# Side-chain replacements in a minibinder for a (2Fe-2S)-binding protein

The starting design is a 77-residue minibinder that lays its β-sheet and the beginning of a helix against a (2Fe-2S)-binding protein from Sphingomonadaceae.

Target: MSDFSFTPVLPLADLAEGTAVPVAPRGEAVLLCMDEGVVYAIENRCSHLSESLASGKIKWGCIACPIHGARFDLATGEALSGPAKKTIRSFAVRIRDGMIEIASNI

Starting design: QRELEIDGLRIEARLRRLKSGKLVVRAVIILPSGRRLTAVFVEENGEIIIPGFNSPEAEEYANRYKRRILEELKRRQ

Computed backbone of the complex, before any changes:
């Protein structure tokens, strides 16, 4: 019996290195990010002013909000620098049958 | 960047410590075939979570070796 409900959200082949793709499982704003070969899933909302992170720059395990440069750690959602102070949500990721899946609740 | 060997597997790892005190580790596990499996570990208060992988095989190897990798990296600090 599975303790988590994983939902397929995007083919792995559709997420290119260094890019981010917004998805909305169950209407939640989630951003899938690829950095140095690893897929991450974080809340697609900067905690500063609720901006989308989808055009944010990805480098070295972090994403920077495109509006005011708030930076977040991709693995944990932790706010690292800039005007944002609150951790954003991060989501468990797995890959099954060529699809990226995320745990859609917590 | 650190290099380890566990059970004949070569492992390349990088570490960073976040302001919260969490340790984030990116590990590349290199199989005898030369295939490279990548995973990221987060160590938090003695617990290990693995928020991301590059494949199901990386997930399998990362879960199998996660404690040994982290222990060896801590010894080499």
């Amino acid at each position: 019996m599975s303790d988590f409900s994983f939902t397929p959200v995007l083919p792995l082949a559709d997420l290119a290195e260094g890019t981010a793709v917004p998805v909305a499982p169950r209407g939640e704003a989630v951003l899938l990010c690829m950095d140095e070969g690893v897929v991450y899933a974080i809340e697609n909302r900067c905690s500063h002013l609720s901006e989308s992170l989808a055009s944010g720059k990805i480098k070295w395990g972090c994403i920077a909000c495109p509006i005011h440069g708030a930076r977040f750690d991709l693995a944990t959602g932790e706010a690292l620098s800039g005007p944002a102070k609150k951790t954003i949500r991060s989501f468990a990721v797995r890959i099954r049958d060529g699809m990226i899946e995320i745990a859609s609740n917590i | 960047q650190r290099e380890l060997e566990i059970d004949g597997l070569r492992i390349e790892a990088r570490l960073r410590r976040l302001k919260s005190g969490k340790l984030v580790v990116r590990a590349v596990i290199i199989l005898p075939s030369g295939r490279r499996l990548t995973a990221v570990f987060v160590e938090e208060n003695g617990e290990i979570i693995i928020p991301g992988f590059n494949s199901p095989e990386a997930e399998e190897y990362a879960n199998r070796y996660k404690r040994r990798i982290l222990e060896e990296l801590k010894r080499r600090q």

The binder's Thr38 and Val40 rest on target Val38, and its Leu18 and Val42 meet the target loop around Thr76. Binder Arg14 and Arg26 form salt bridges with target Glu36, as does binder Glu59 with target Arg96. All structures and outcomes here are computed predictions, untested by experiment.

## L18R

Binder Leu18, on strand 2, lies against target Asp73, Thr76 and Glu78. According to the structural model, L18R decreases binding. The arginine pairs with Asp73 and touches target Glu78 and Leu80, but binder Lys19 loses its hydrogen bond to Leu80. The salt bridge may not repay the disturbed packing.

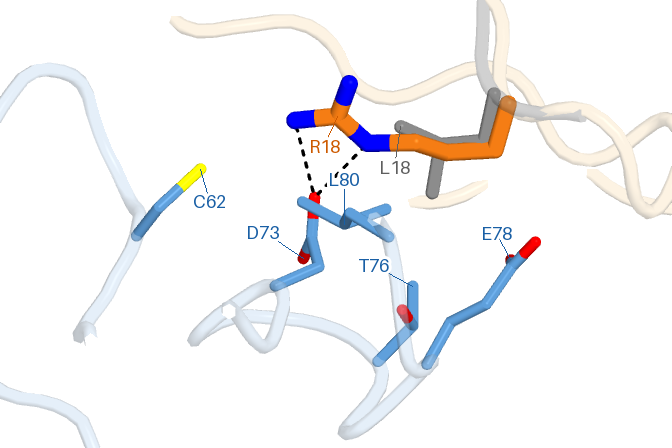
L18R (old side chain gray, new orange) beside target Asp73, Thr76, Glu78 and Leu80 (blue). Here and below, any dashes link polar atoms that lie close in one sampled model; a bond that most other predictions lack is treated as absent in the text.

## R26Y

Binder Arg26, on strand 3, engages both the carboxylate and the backbone of target Glu36. With R26Y, the binder is expected to bind much less strongly. No reliable pose emerges, plausibly because tyrosine cannot supply the complementary charge.

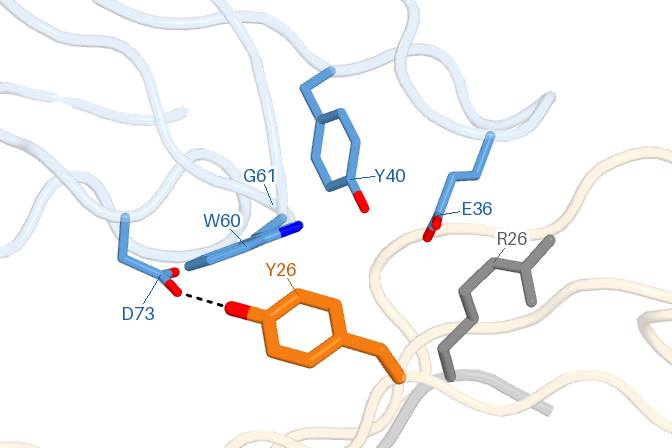
R26Y with target Glu36, Tyr40 and Trp60.

## V40M

Binder Val40, on strand 4, nestles against target Val38 and Tyr40. In silico, the V40M variant's affinity falls far below that of the best design so far. Its placement is uncertain, and the longer side chain may simply lack room.

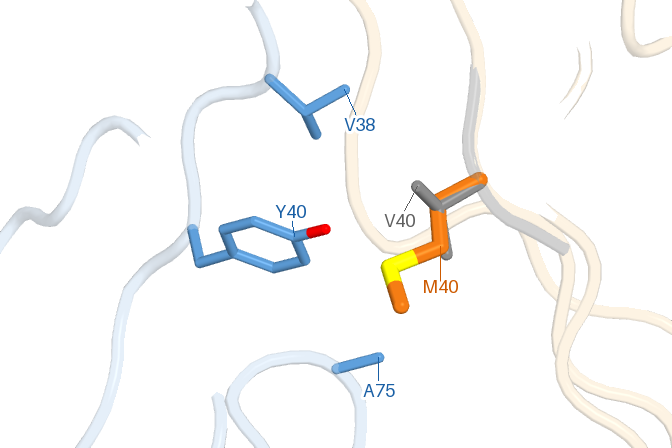
V40M overlaid on the earlier pose, with target Val38, Tyr40 and Ala75.

## R16G

Binder Arg16, on strand 2, hydrogen-bonds to the backbone of target Trp60. Predicted binding after R16G is much weaker, with no dependable docking arrangement. Glycine removes the bonding side chain and probably loosens the strand too.

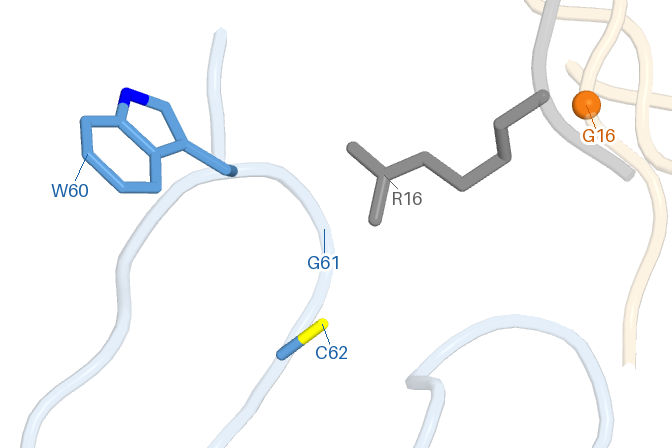
R16G near target Trp60, Gly61 and Cys62.

## R16S

Serine now replaces the same arginine that reaches target Trp60. Per the model, R16S probably lowers affinity. Ser16 makes no lasting contact, and binder Arg26 loses its bond to the Glu36 backbone, despite new contacts elsewhere. Serine seems too short to reach, though it may support the strand better than glycine.

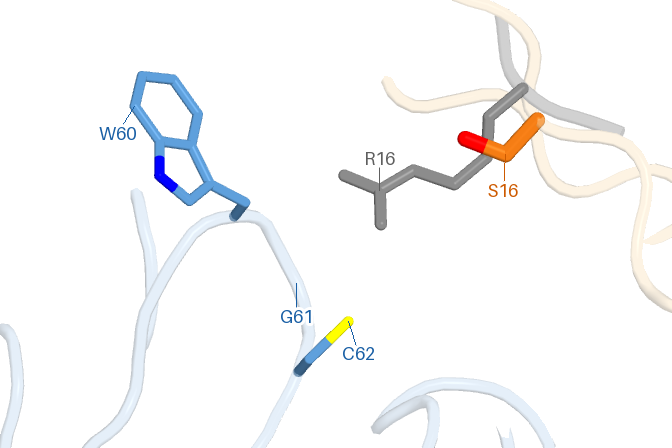
R16S near target Trp60, Gly61 and Cys62.

## F53L

Binder Phe53, on strand 5, only grazes target Val38, Val39, Val93 and Ile95. The model says F53L strengthens the interface, and the replacement is carried forward. Leu53 forms a backbone-to-backbone hydrogen bond with Val39, although binder Lys19 releases target Leu80. Removing the ring may let the two main chains approach.

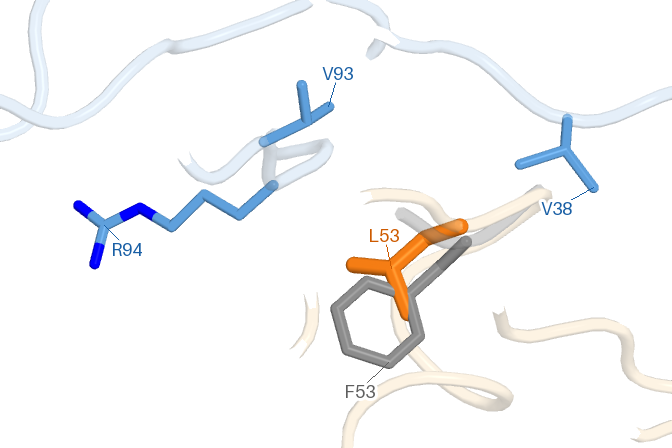
F53L with target Val38, Val93 and Arg94.

## V40F

This variant puts an aromatic ring where binder Val40 meets target Val38 and Tyr40. According to the structural model, V40F sharply decreases binding. As with methionine, no convincing complex forms, suggesting a space sized for a small side chain.

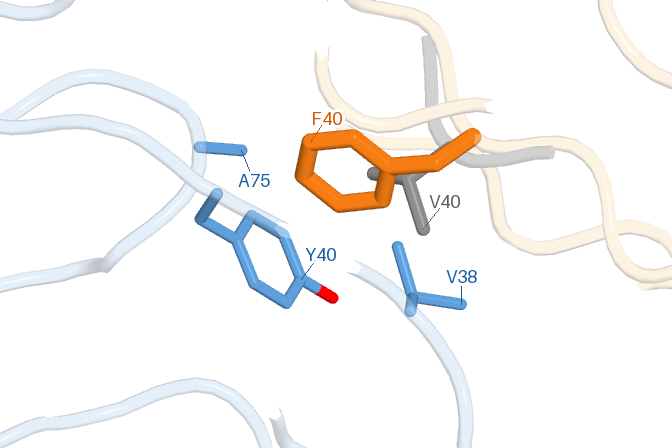
V40F overlaid on the earlier pose, with target Val38, Tyr40 and Ala75.

## N54Y

Binder Asn54, in the loop before the helix, brushes target Gly37 and Ile95. Given N54Y, the binder is predicted to bind far less strongly. Yet tyrosine contacts target Met34 and Gly37, and binder Pro51 gains a main-chain hydrogen bond with target Val93. These added contacts do not explain the loss.

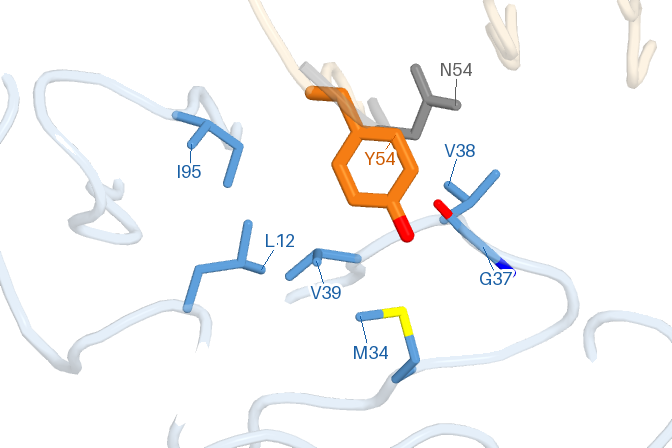
N54Y with target Met34, Gly37 and Ile95.

## R26W

Tryptophan replaces binder Arg26, the salt-bridge and hydrogen-bond partner of target Glu36. In silico, the R26W variant's affinity declines steeply relative to the best design so far. The model cannot place it with confidence. Both aromatic replacements point to a need for arginine's charge and hydrogen bonding.

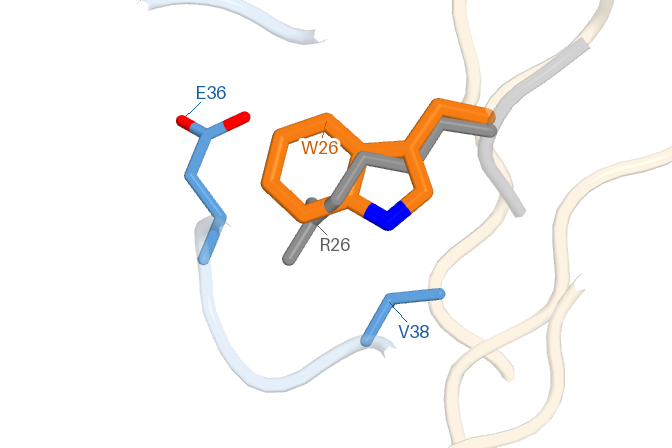
R26W overlaid on the earlier pose, with target Glu36 and Val38.

## I49E

Binder Ile49, on strand 5, has no persistent contact with the target. Computed binding after I49E is much weaker. Glutamate makes no contact either, so the cause may be indirect, such as a charge destabilizing the binder's own sheet.

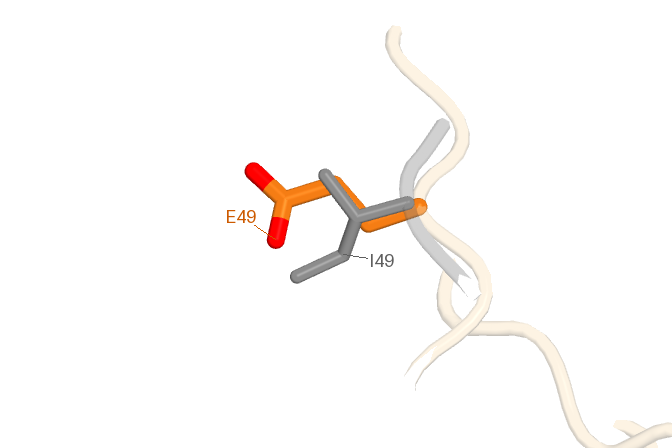
I49E, with no target residue near enough to draw.

## L53M

Binder Leu53 holds target Val39 through a main-chain hydrogen bond. Per the model, L53M probably boosts affinity, making this the best design so far. Methionine keeps that bond and adds packing against target Val93 and Arg94. Its flexible, unbranched chain may follow the surface without displacing the backbone.

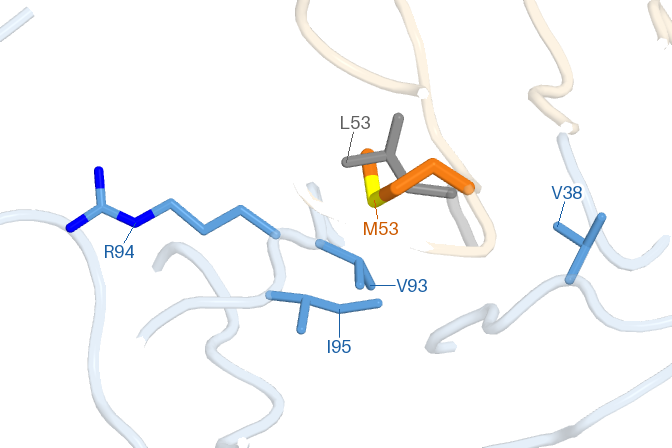
L53M with target Val38, Val93, Arg94 and Ile95.

## M53Q

Binder Met53 bonds to target Val39 and leans on Val93 and Arg94; glutamine is similar in length but polar. The model says M53Q greatly weakens the interface. The binder shifts, and Gln53 lies against target Val38, Val39 and Tyr40 without the backbone bond. Binder Arg26 and Val40 lose contacts while Arg14 and Arg16 gain some. An amide probably suits this largely nonpolar patch poorly.

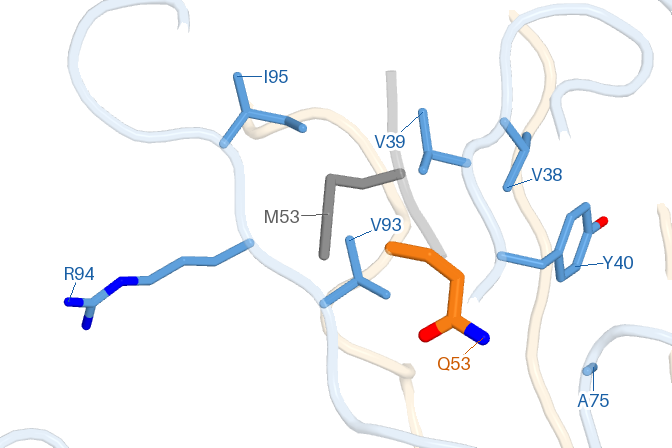
M53Q with target Val38, Val39, Tyr40 and Val93.

## M53W

A bulky indole replaces binder Met53 beside target Val39, Val93 and Arg94. According to the structural model, M53W strongly decreases binding. Tryptophan touches Val93 but loses the Val39 bond, and binder Arg14 and Arg26 each lose an interaction with target Glu36. Like phenylalanine, it may hold the backbones apart.

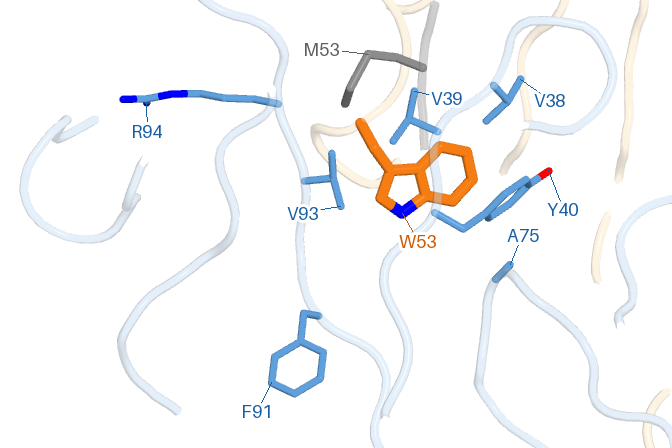
M53W with target Val39, Phe91, Val93 and Arg94.

## E59Q

Binder Glu59, on the helix, forms a salt bridge with target Arg96. With E59Q, the binder is expected to bind much less strongly. Gln59 finds no stable partner, and binder Arg26 and Val42 lose some packing. Since glutamine preserves the shape, the charge is probably what matters.

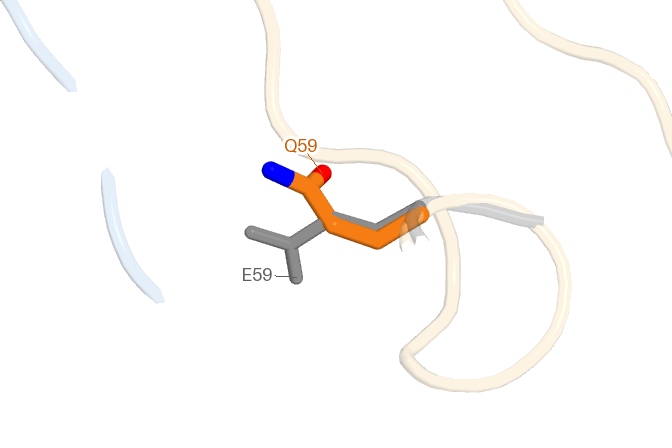
E59Q, with the old binder overlaid on the new pose and no target residue near enough to draw.

## S55T

Binder Ser55, just before the helix, lightly touches target Ile95. In silico, the S55T variant's affinity drops far below that of the best design so far. Thr55 has no lasting contact, binder Pro56 leaves Ile95, and binder Val42 leaves target Ala75. The extra methyl group may distort the turn into the helix.

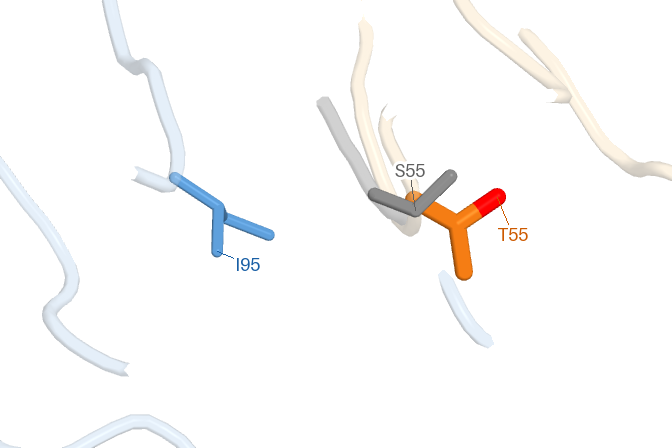
S55T beside target Ile95.

## K22S

In the best design so far, binder Lys22 on strand 3 rests on target Thr76. Modelled binding after K22S is much weaker. Serine loses that contact and the binder moves, bringing its Arg16 to the backbone of target Trp60 and Gly61 but also near the like-charged Arg71. Binder Arg26 and Val40 lose contacts, so lysine's long chain may help steady the orientation.

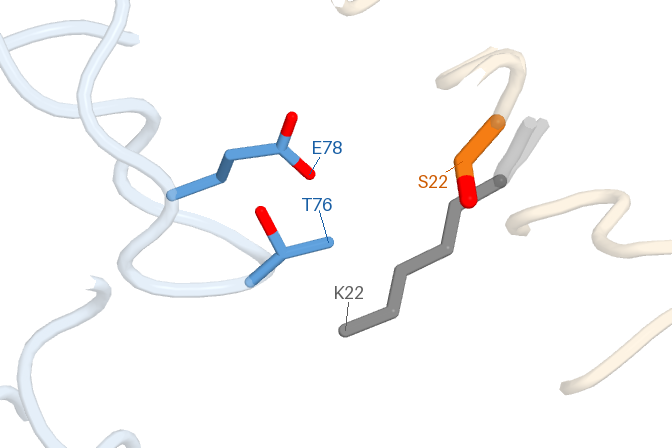
K22S with target Thr76 and Glu78.

## P51M

Binder Pro51, on strand 5, sits against target Ala75. Per the model, P51M probably boosts affinity, and it is kept alongside Met53. Met51 retains Ala75 and extends to target Ser90, Phe91 and Ala92, while Met53 gives up target Val93. The longer side chain appears to cover surface that proline cannot reach.

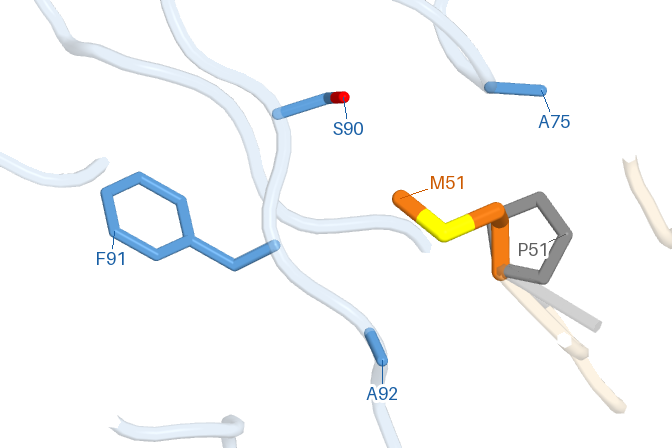
P51M with target Ala75, Ser90, Phe91 and Ala92.

## M53A

Binder Met53 now bonds to target Val39 and lies against Arg94 and Ile95. The model says M53A leaves the interface about as strong, so methionine stays. Alanine only skims the target, while binder Met51 gains a main-chain bond with target Val93 and loses contact with Ser90. That bond may compensate, suggesting that a long side chain at 53 is dispensable once Met51 is present.

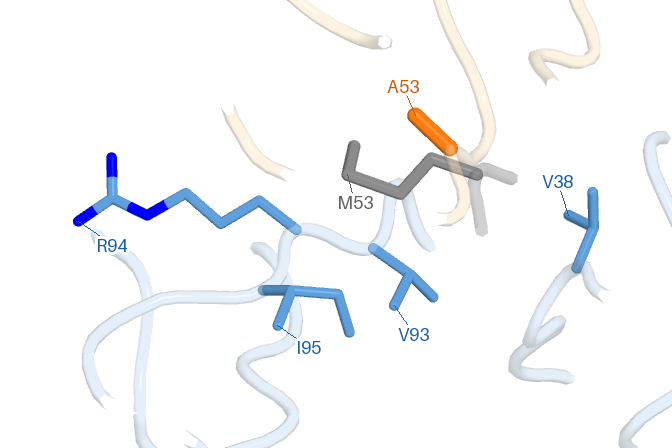
M53A with target Val38, Val93, Arg94 and Ile95.

## P51M/F53M and what the target wants

The best design overall carries P51M/F53M. It is predicted to bind far better than the start, with a confidently modelled interface.

Final design: QRELEIDGLRIEARLRRLKSGKLVVRAVIILPSGRRLTAVFVEENGEIIIMGMNSPEAEEYANRYKRRILEELKRRQ

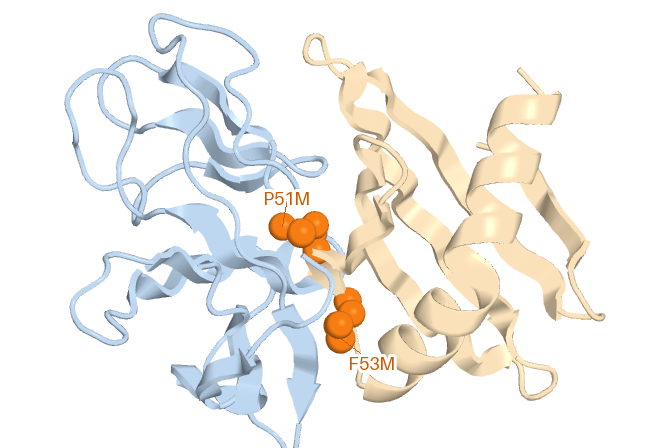
The final complex, with the target pale blue, the binder pale orange and the changed side chains as orange spheres.

The predictions favor closely fitted nonpolar packing along the binder's sheet: a small valine at 40 against target Val38 and Tyr40, leucine at 18 against the Thr76 loop, and methionine at 51 reaching target Ser90 to Ala92. At binder position 53 they favor a nonpolar, nonaromatic residue. Methionine allows the backbone bond to target Val39, and alanine does about as well in the presence of Met51.

Around this packing, they favor keeping the binder's charged residues: Arg26 for target Glu36, Glu59 for target Arg96, Lys22 against target Thr76, and Arg16, which pairs with target Asp73 in the final design. They argue against extra bulk at binder position 40, aromatics at 26 or 53, glutamine at 53 or 59, arginine at 18, and short side chains at 16 or 22. Binder Ile49, Asn54 and Ser55 also deserve caution, since the replacements tried there carry large predicted costs even though these residues have little or no contact with the target.